The target is a DUF5666 domain-containing protein, with the sequence: MAFALAGFGPIGGQSAAGNLPAQYVYTSTDANSAIDASGYFNEVSGTLNVGDIIQVHGATGGTRTVTNHVVVSNASGVVDVSDGTVVAVVTDSD

The starting antibody Fv, numbered sequentially along its heavy chain (HC) and light chain (LC), is: VH: QVQLQQSGPRLVRPSQTLSLTCAISGDSISSSDAVWSWIRQSPSRGLEWLGRTYLGNMHIDDYAVSVKSRITVNPDTSRNQFTLQLNSVTPEDTALYYCARRLTPEPRRKYYFDYWGQGTLVTVSS VL: QSALTQPASVSGSPGQSITISCTGTSSDIGRYNYVSWYQQHPDKAPKVLLYEDSKRPSGVSSRFSGSKSGNTASLTISGLQAEDQADYHCSSYALGSFYVFGGGTKLTVL

Here is the predicted structure of the unmutated complex.
Amino acid sequence: MAFALAGFGPIGGQSAAGNLPAQYVYTSTDANSAIDASGYFNEVSGTLNVGDIIQVHGATGGTRTVTNHVVVSNASGVVDVSDGTVVAVVTDSD
Amino acid sequence: QVQLQQSGPRLVRPSQTLSLTCAISGDSISSSDAVWSWIRQSPSRGLEWLGRTYLGNMHIDDYAVSVKSRITVNPDTSRNQFTLQLNSVTPEDTALYYCARRLTPEPRRKYYFDYWGQGTLVTVSS
Amino acid sequence: QSALTQPASVSGSPGQSITISCTGTSSDIGRYNYVSWYQQHPDKAPKVLLYEDSKRPSGVSSRFSGSKSGNTASLTISGLQAEDQADYHCSSYALGSFYVFGGGTKLTVL
């Protein structure tokens, strides 16, 4: 697992009361299948809550994929995210 | 050249707050590639990671479960330093305290503490 | 947080090879490839010898090597020298925790 904090950041503003799901972006050269594996986001388990959304830009060294994932569990420091909903495959199709 | 210079009191009474400072030179507390930690060492428990602060793309603090209810790690960007506050100390908190840096630039790199402060022996006693 | 198990002490004679073990669980050493080893001389901060189970940072002697099998990592010091007398600590990233360390091993060079 190759999570890097340098690729992780928030999207948009924050809730003043802190009671809304947060949204994040993550970018990595890792493939989507590695990124959505259980425990990949454990380094930020203290930041993530169930229901938060992570937009993942994976495989950025090749054919980039863009997928949205929901944090489905965060227990005992282990973070699981959904398999993700494809936003786009960043390729030019003629 | 990265250097971490620690300061703070060496004797703390039980129930009081332990407070230590780590001043950084040769790097920035705000670097997106660096995570700043406190680690302590005692004869009975060896090395023990206490917590961290990160100020790269967002502010992230994390703490070890064993101290999470009592600890705060605070970055200070204007002084390029970070502090440890450990509340309600007992004699079991007597230890040699270190600040340390870990890099987080890219996957599968140097996942270890590469620069350490000089250490501060803190005694908790009446 | 889980502790990694190291022998309390090991000893060897100059020129010999010695091995220090570090045993964890399938949630740390057995799950990840992030074992690090630190050397600590008296009154000094720890200094990294190995990371990612077996990689050496620049400036660390090739006499230090690392390996891992299952839940046990090993540090091997070949060609033992007097200056190798120190404490040795292992660490790993751990599922459900950030960092766990071993209890440390005192190496005596006879």

Every structure here is modeled, and every statement about binding is a prediction drawn from those models, not a measurement.

The first mutant is LC Y93I, which replaces a CDR-L3 tyrosine that hydrogen-bonds to the backbone of target Glu43. The substitution is predicted to leave the antibody less able to bind. The complex cannot be modeled reliably, but isoleucine has no hydroxyl to offer that backbone, which may explain the loss. The start remains the running best.

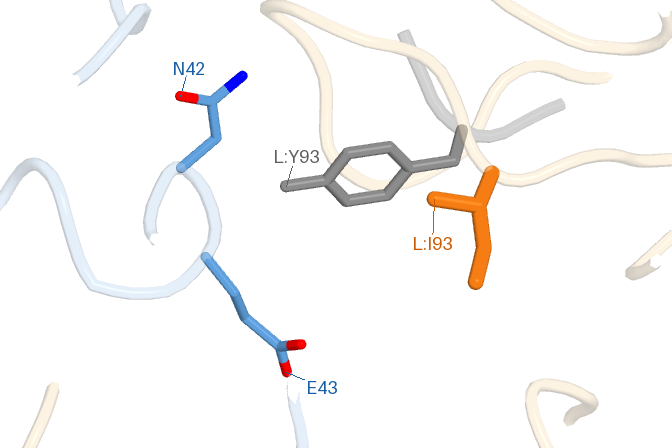
LC Y93I is shown near target Asn42 and Glu43, with the old side chain gray, the new one orange and target residues blue. Only one of the repeated predictions is pictured each time, with dashes for its possible hydrogen bonds; the description keeps to bonds found in a majority of the models.

HC P107D changes a CDR-H3 proline that has no lasting contact with the target. With this substitution, predicted affinity increases, and the mutant becomes the running best. The aspartate finds no regular partner either, so the contacts do not explain the gain.

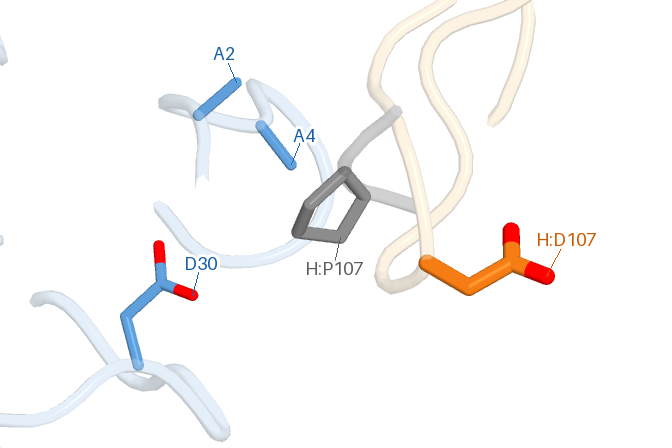
HC P107D is shown with target Ala2, Ala4 and Asp30.

LC L95G removes a CDR-L3 side chain that rests against target Asn42 and Val78. The prediction classes it as affinity-enhancing, and it is carried forward with HC P107D. The glycine only grazes target Asn42 and Gly77, but LC Gly96 now forms a main-chain hydrogen bond with target Asn42, while LC Arg31 bonds to the backbone of target Ser76 and lies against target Val78. Some HC contacts lapse in exchange. Removing the leucine probably lets the LC loops settle closer.

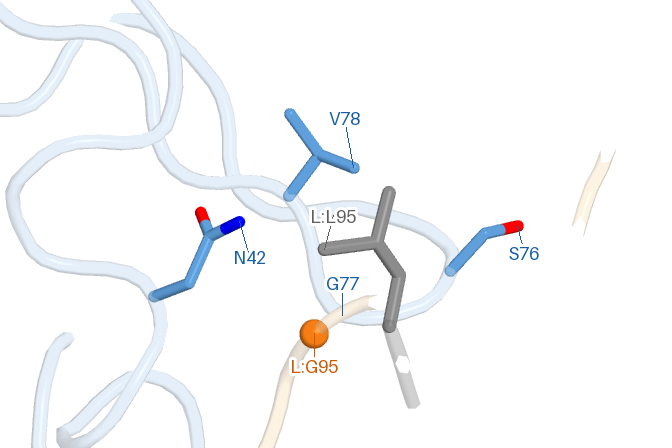
LC L95G is shown with target Asn42, Ser76, Gly77 and Val78.

Consider HC Y111E, at a CDR-H3 tyrosine that just brushes target Glu43. It worsens modeled binding and is dropped. The new carboxylate sits close to that of target Glu43, so repulsion is the likely cause, and LC Gly96 also loses its bond to target Asn42.

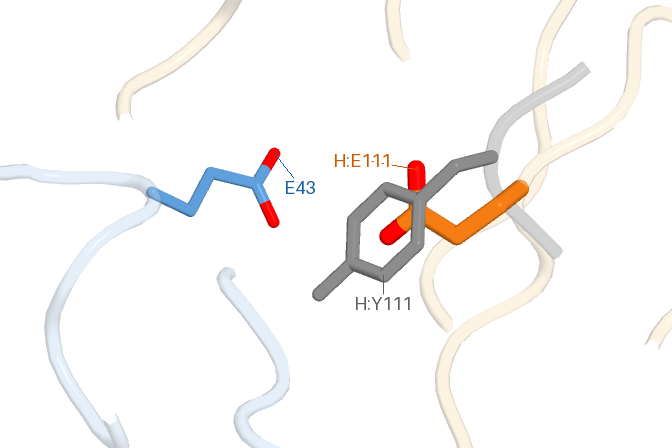
HC Y111E is shown with target Glu43.

HC T104R/E106F/R109M alters CDR-H3, where the threonine packs against target Leu5, the glutamate skims target Ala4 and the arginine leans on target Ala2. The mutant is expected to be far less able to bind. It yields no trustworthy pose, and although crowding near target Leu5 is plausible, no single substitution can be blamed.

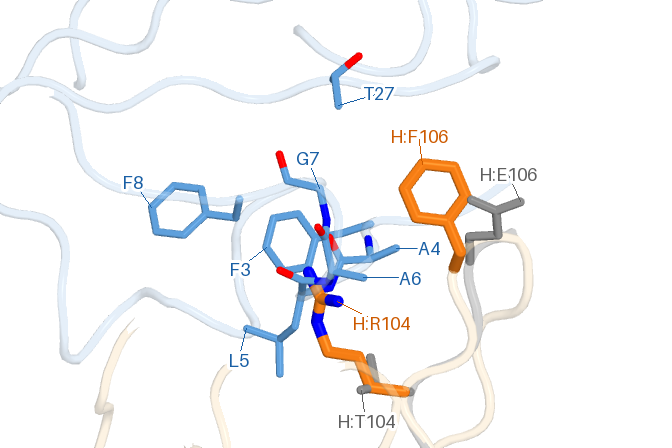
HC T104R/E106F is laid onto the earlier design's pose, with target Phe3 through Phe8 and Thr27.

HC N57S/E106K comes with LC G96S. In the running best, HC Asn57 of CDR-H2 bonds to the backbone of target Ala6 and Phe8, HC Glu106 skims target Ala4, and LC Gly96 pairs its main chain with target Asn42 and Gly77. Affinity is predicted to decrease. HC Ser57 bonds to the backbone of target Leu5 and Phe8, HC Lys106 has no stable partner, and LC Ser96 merely grazes target Gly77. The lost main-chain pairing may contribute, though it is not isolated here.

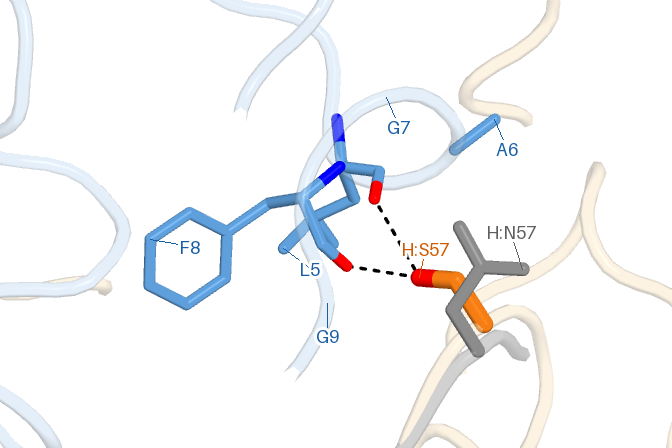
HC N57S is shown with target Leu5 through Gly9.

HC Y54F/R102M with LC G96Y changes a CDR-H2 tyrosine lying on target Leu5, a CDR-H3 arginine salt-bridged to target Glu43, and the same glycine. The computed classification is strongly affinity-reducing. HC Phe54 still covers target Leu5, but the salt bridge is gone, and LC Tyr96 presses on target Ser76 and Gly77 in a shifted pose. Lost charge and added bulk could both matter.

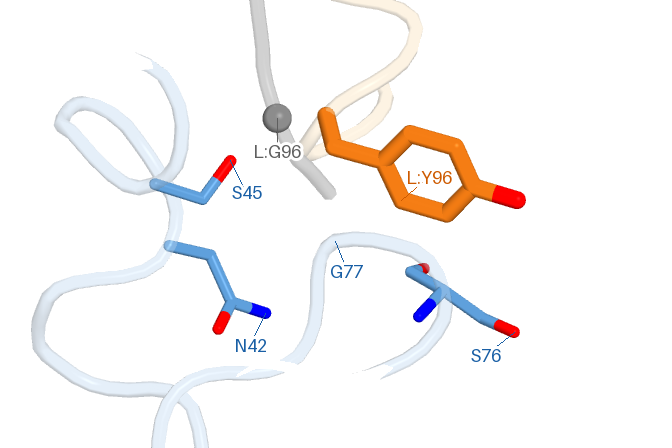
LC G96Y is shown with target Asn42, Ser45, Ser76 and Gly77.

Take HC R102H, which alters only that salt-bridging arginine. It weakens predicted binding. Histidine scarcely reaches target Glu43, and being shorter and mostly neutral, it is probably a poor partner for a carboxylate.

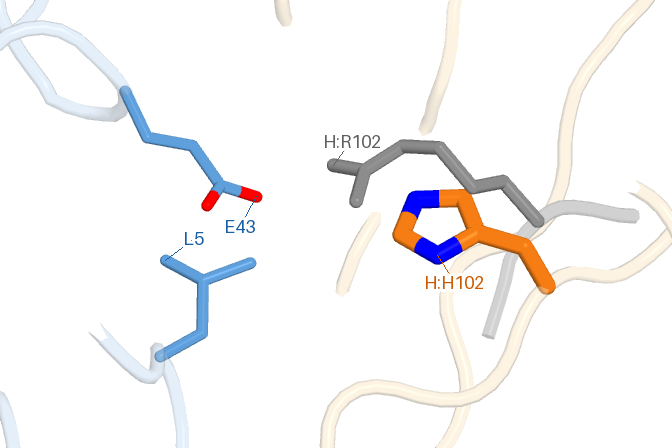
HC R102H is shown with target Leu5 and Glu43.

HC V35I/R52H is combined with LC R31M. HC Val35 in CDR-H1 lightly touches target Leu5 and Glu43, HC Arg52 in CDR-H2 holds both the carboxylate and the backbone of target Glu43, and LC Arg31 in CDR-L1 meets target Ser76 and Val78. The model leaves this mutant much less able to bind. HC Ile35 packs against target Leu5, but neither arginine's replacement keeps hold of the target, which likely outweighs the added packing.

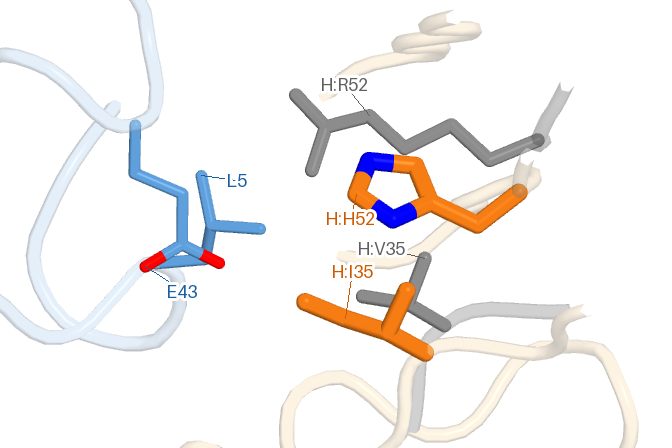
HC V35I/R52H is shown with target Leu5 and Glu43.

HC Y54I with LC G95S/G96T replaces the tyrosine on target Leu5 and the glycines beside target Asn42 and Gly77. Affinity is expected to fall sharply. HC Ile54 still meets target Leu5, while LC Ser95 and Thr96 rest on target Gly77 and Ser76, respectively. The pose moves and the main-chain pairing disappears, suggesting that side chains hold CDR-L3 away, though the HC substitution may share the blame.

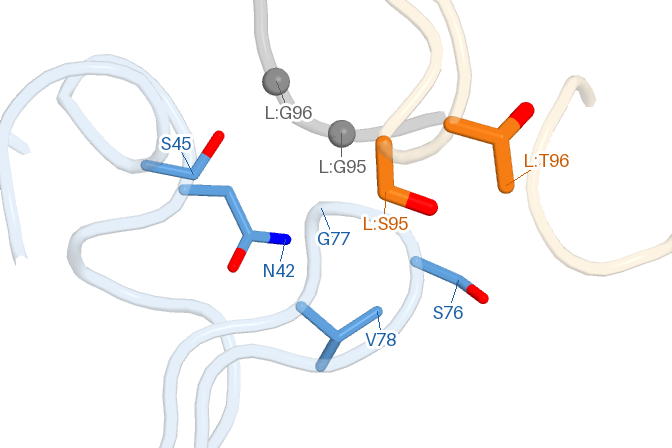
LC G95S/G96T is shown with target Asn42, Ser45 and Ser76 through Val78.

HC R52N/M58I/R109L changes the arginines on target Glu43 and Ala2, along with a CDR-H2 methionine nestled against target Phe8, Pro10 and Tyr24. It is predicted to be strongly affinity-reducing. No dependable pose emerges. Asparagine cannot form the salt bridge, and branched isoleucine may fit the hydrophobic patch poorly, but these effects cannot be separated.

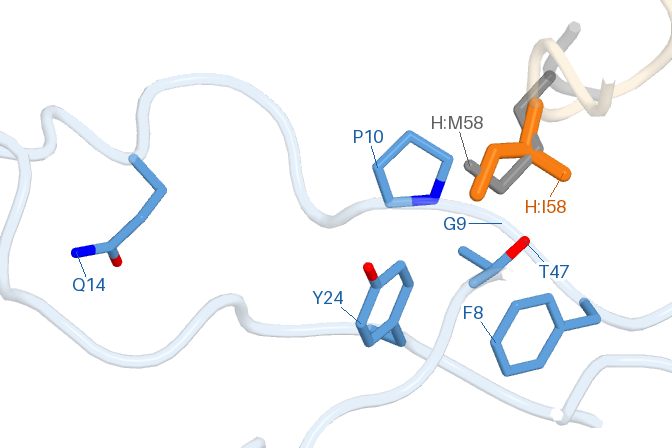
HC M58I is shown with target residues including Phe8, Pro10 and Tyr24.

Consider HC R102G, which strips away a side chain salt-bridged to target Glu43. Predicted binding becomes far worse, and the antibody cannot be placed with confidence. Together with the histidine mutant, this suggests that the position needs both reach and positive charge.

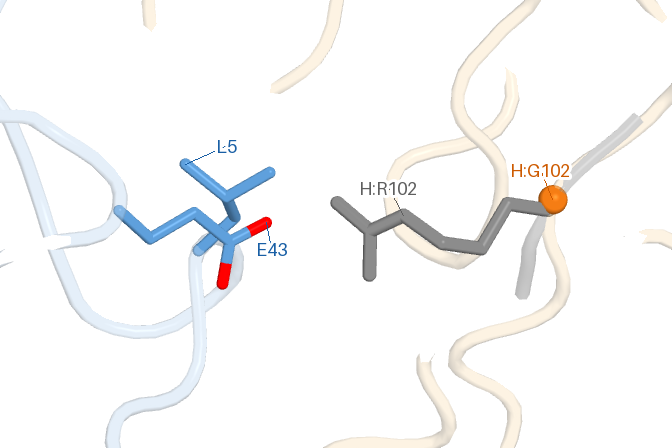
HC R102G is shown with target Leu5 and Glu43.

HC R52G removes the other arginine that holds target Glu43. The mutant is predicted to be less able to bind. Glycine makes no lasting contact, and the antibody shifts, bringing HC Ile60 against target Leu5, Phe8 and Val44. That packing apparently cannot replace the salt bridge and backbone hydrogen bond.

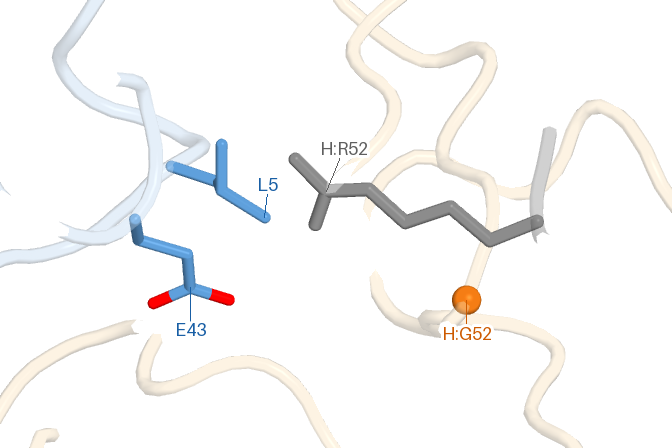
HC R52G is shown with target Leu5 and Glu43.

HC S32M/Y111K with LC Y93L changes a CDR-H1 serine lying on target Ala6, the HC tyrosine brushing target Glu43 and the LC tyrosine bonded to its backbone. Computed affinity decreases. HC Met32 stays on target Ala6, and HC Lys111 gains a salt bridge to target Glu43 and a bond to the backbone of target Phe3, but LC Leu93 loses contact. Given LC Y93I, that missing tyrosine is a reasonable suspect.

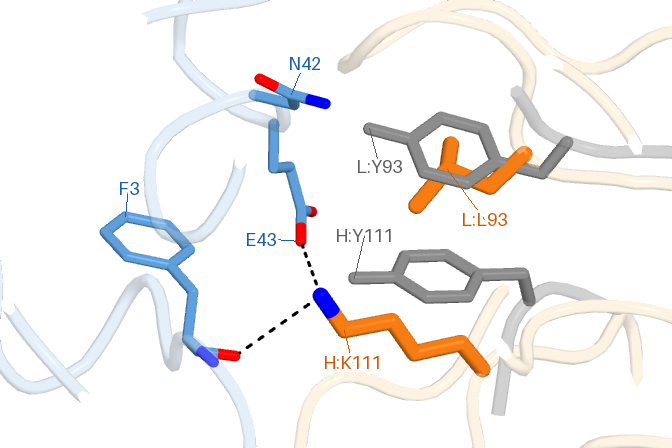
HC Y111K and LC Y93L are shown with target Phe3, Asn42 and Glu43.

Take HC R109G, at the arginine leaning on target Ala2. It leaves predicted binding about the same, and the running best stands. That contact vanishes, as does the bond from LC Arg31 to target Ser76, so neither seems essential.

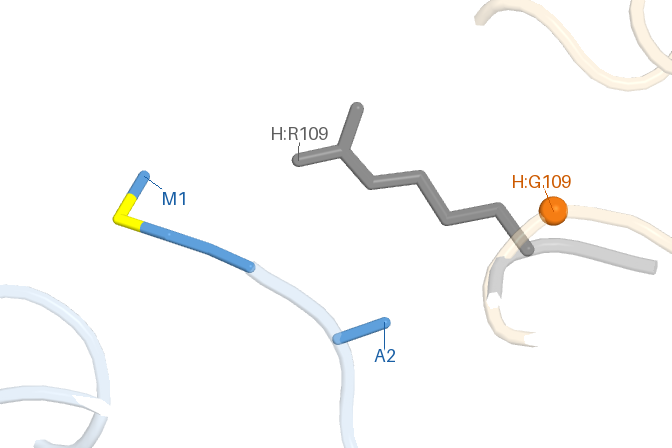
HC R109G is shown with target Met1 and Ala2.

HC E106D/R108E/R109S alters the glutamate skimming target Ala4 and the arginines that respectively graze and lean on target Ala2. The mutant is predicted to be better able to bind and becomes the running best. The new residues only brush target Ala2, with HC Asp106 also grazing target Ala4, so contacts offer little explanation. As with HC P107D, the loop becomes more negative, which may help, but no single substitution can be credited.

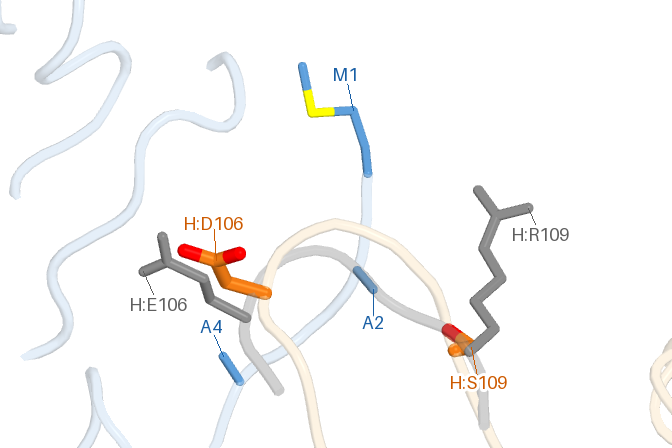
HC E106D/R109S is shown with target Met1, Ala2 and Ala4.

The best design overall carries HC E106D/P107D/R108E/R109S and LC L95G. Its interface is modeled with confidence, and it is predicted to bind far better than the start.

Its sequence is: VH: QVQLQQSGPRLVRPSQTLSLTCAISGDSISSSDAVWSWIRQSPSRGLEWLGRTYLGNMHIDDYAVSVKSRITVNPDTSRNQFTLQLNSVTPEDTALYYCARRLTPDDESKYYFDYWGQGTLVTVSS VL: QSALTQPASVSGSPGQSITISCTGTSSDIGRYNYVSWYQQHPDKAPKVLLYEDSKRPSGVSSRFSGSKSGNTASLTISGLQAEDQADYHCSSYAGGSFYVFGGGTKLTVL

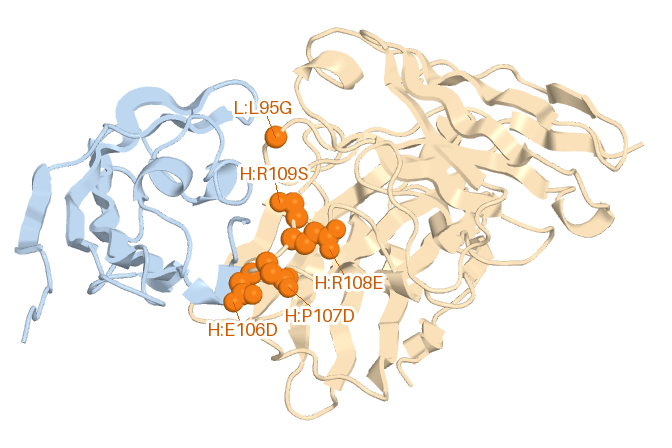
The final complex is shown with the target pale blue, the antibody pale orange and side chains that differ from the start as orange spheres.

The predictions favor a binder built around target Glu43, with long, positive side chains at HC Arg52 and Arg102 and a hydrogen bond from LC Tyr93 to its backbone. They also favor glycines at LC 95 and 96, apparently so that the main chain can pair with target Asn42 and Gly77, flanked by LC Arg31 and Tyr32. On the hydrophobic side, HC Tyr54 and Thr104 cover target Leu5, HC Met58 meets target Phe8, Pro10 and Tyr24, and HC Asn57 bonds to the nearby backbone, although these positions change only in combinations and their preferences are less certain. HC 106 to 109 touch little and do well with acidic or small polar residues. The predictions argue against shortening either arginine on target Glu43, placing an acid beside it at HC 111, putting an aliphatic residue at LC 93, or adding bulk at LC 95 and 96.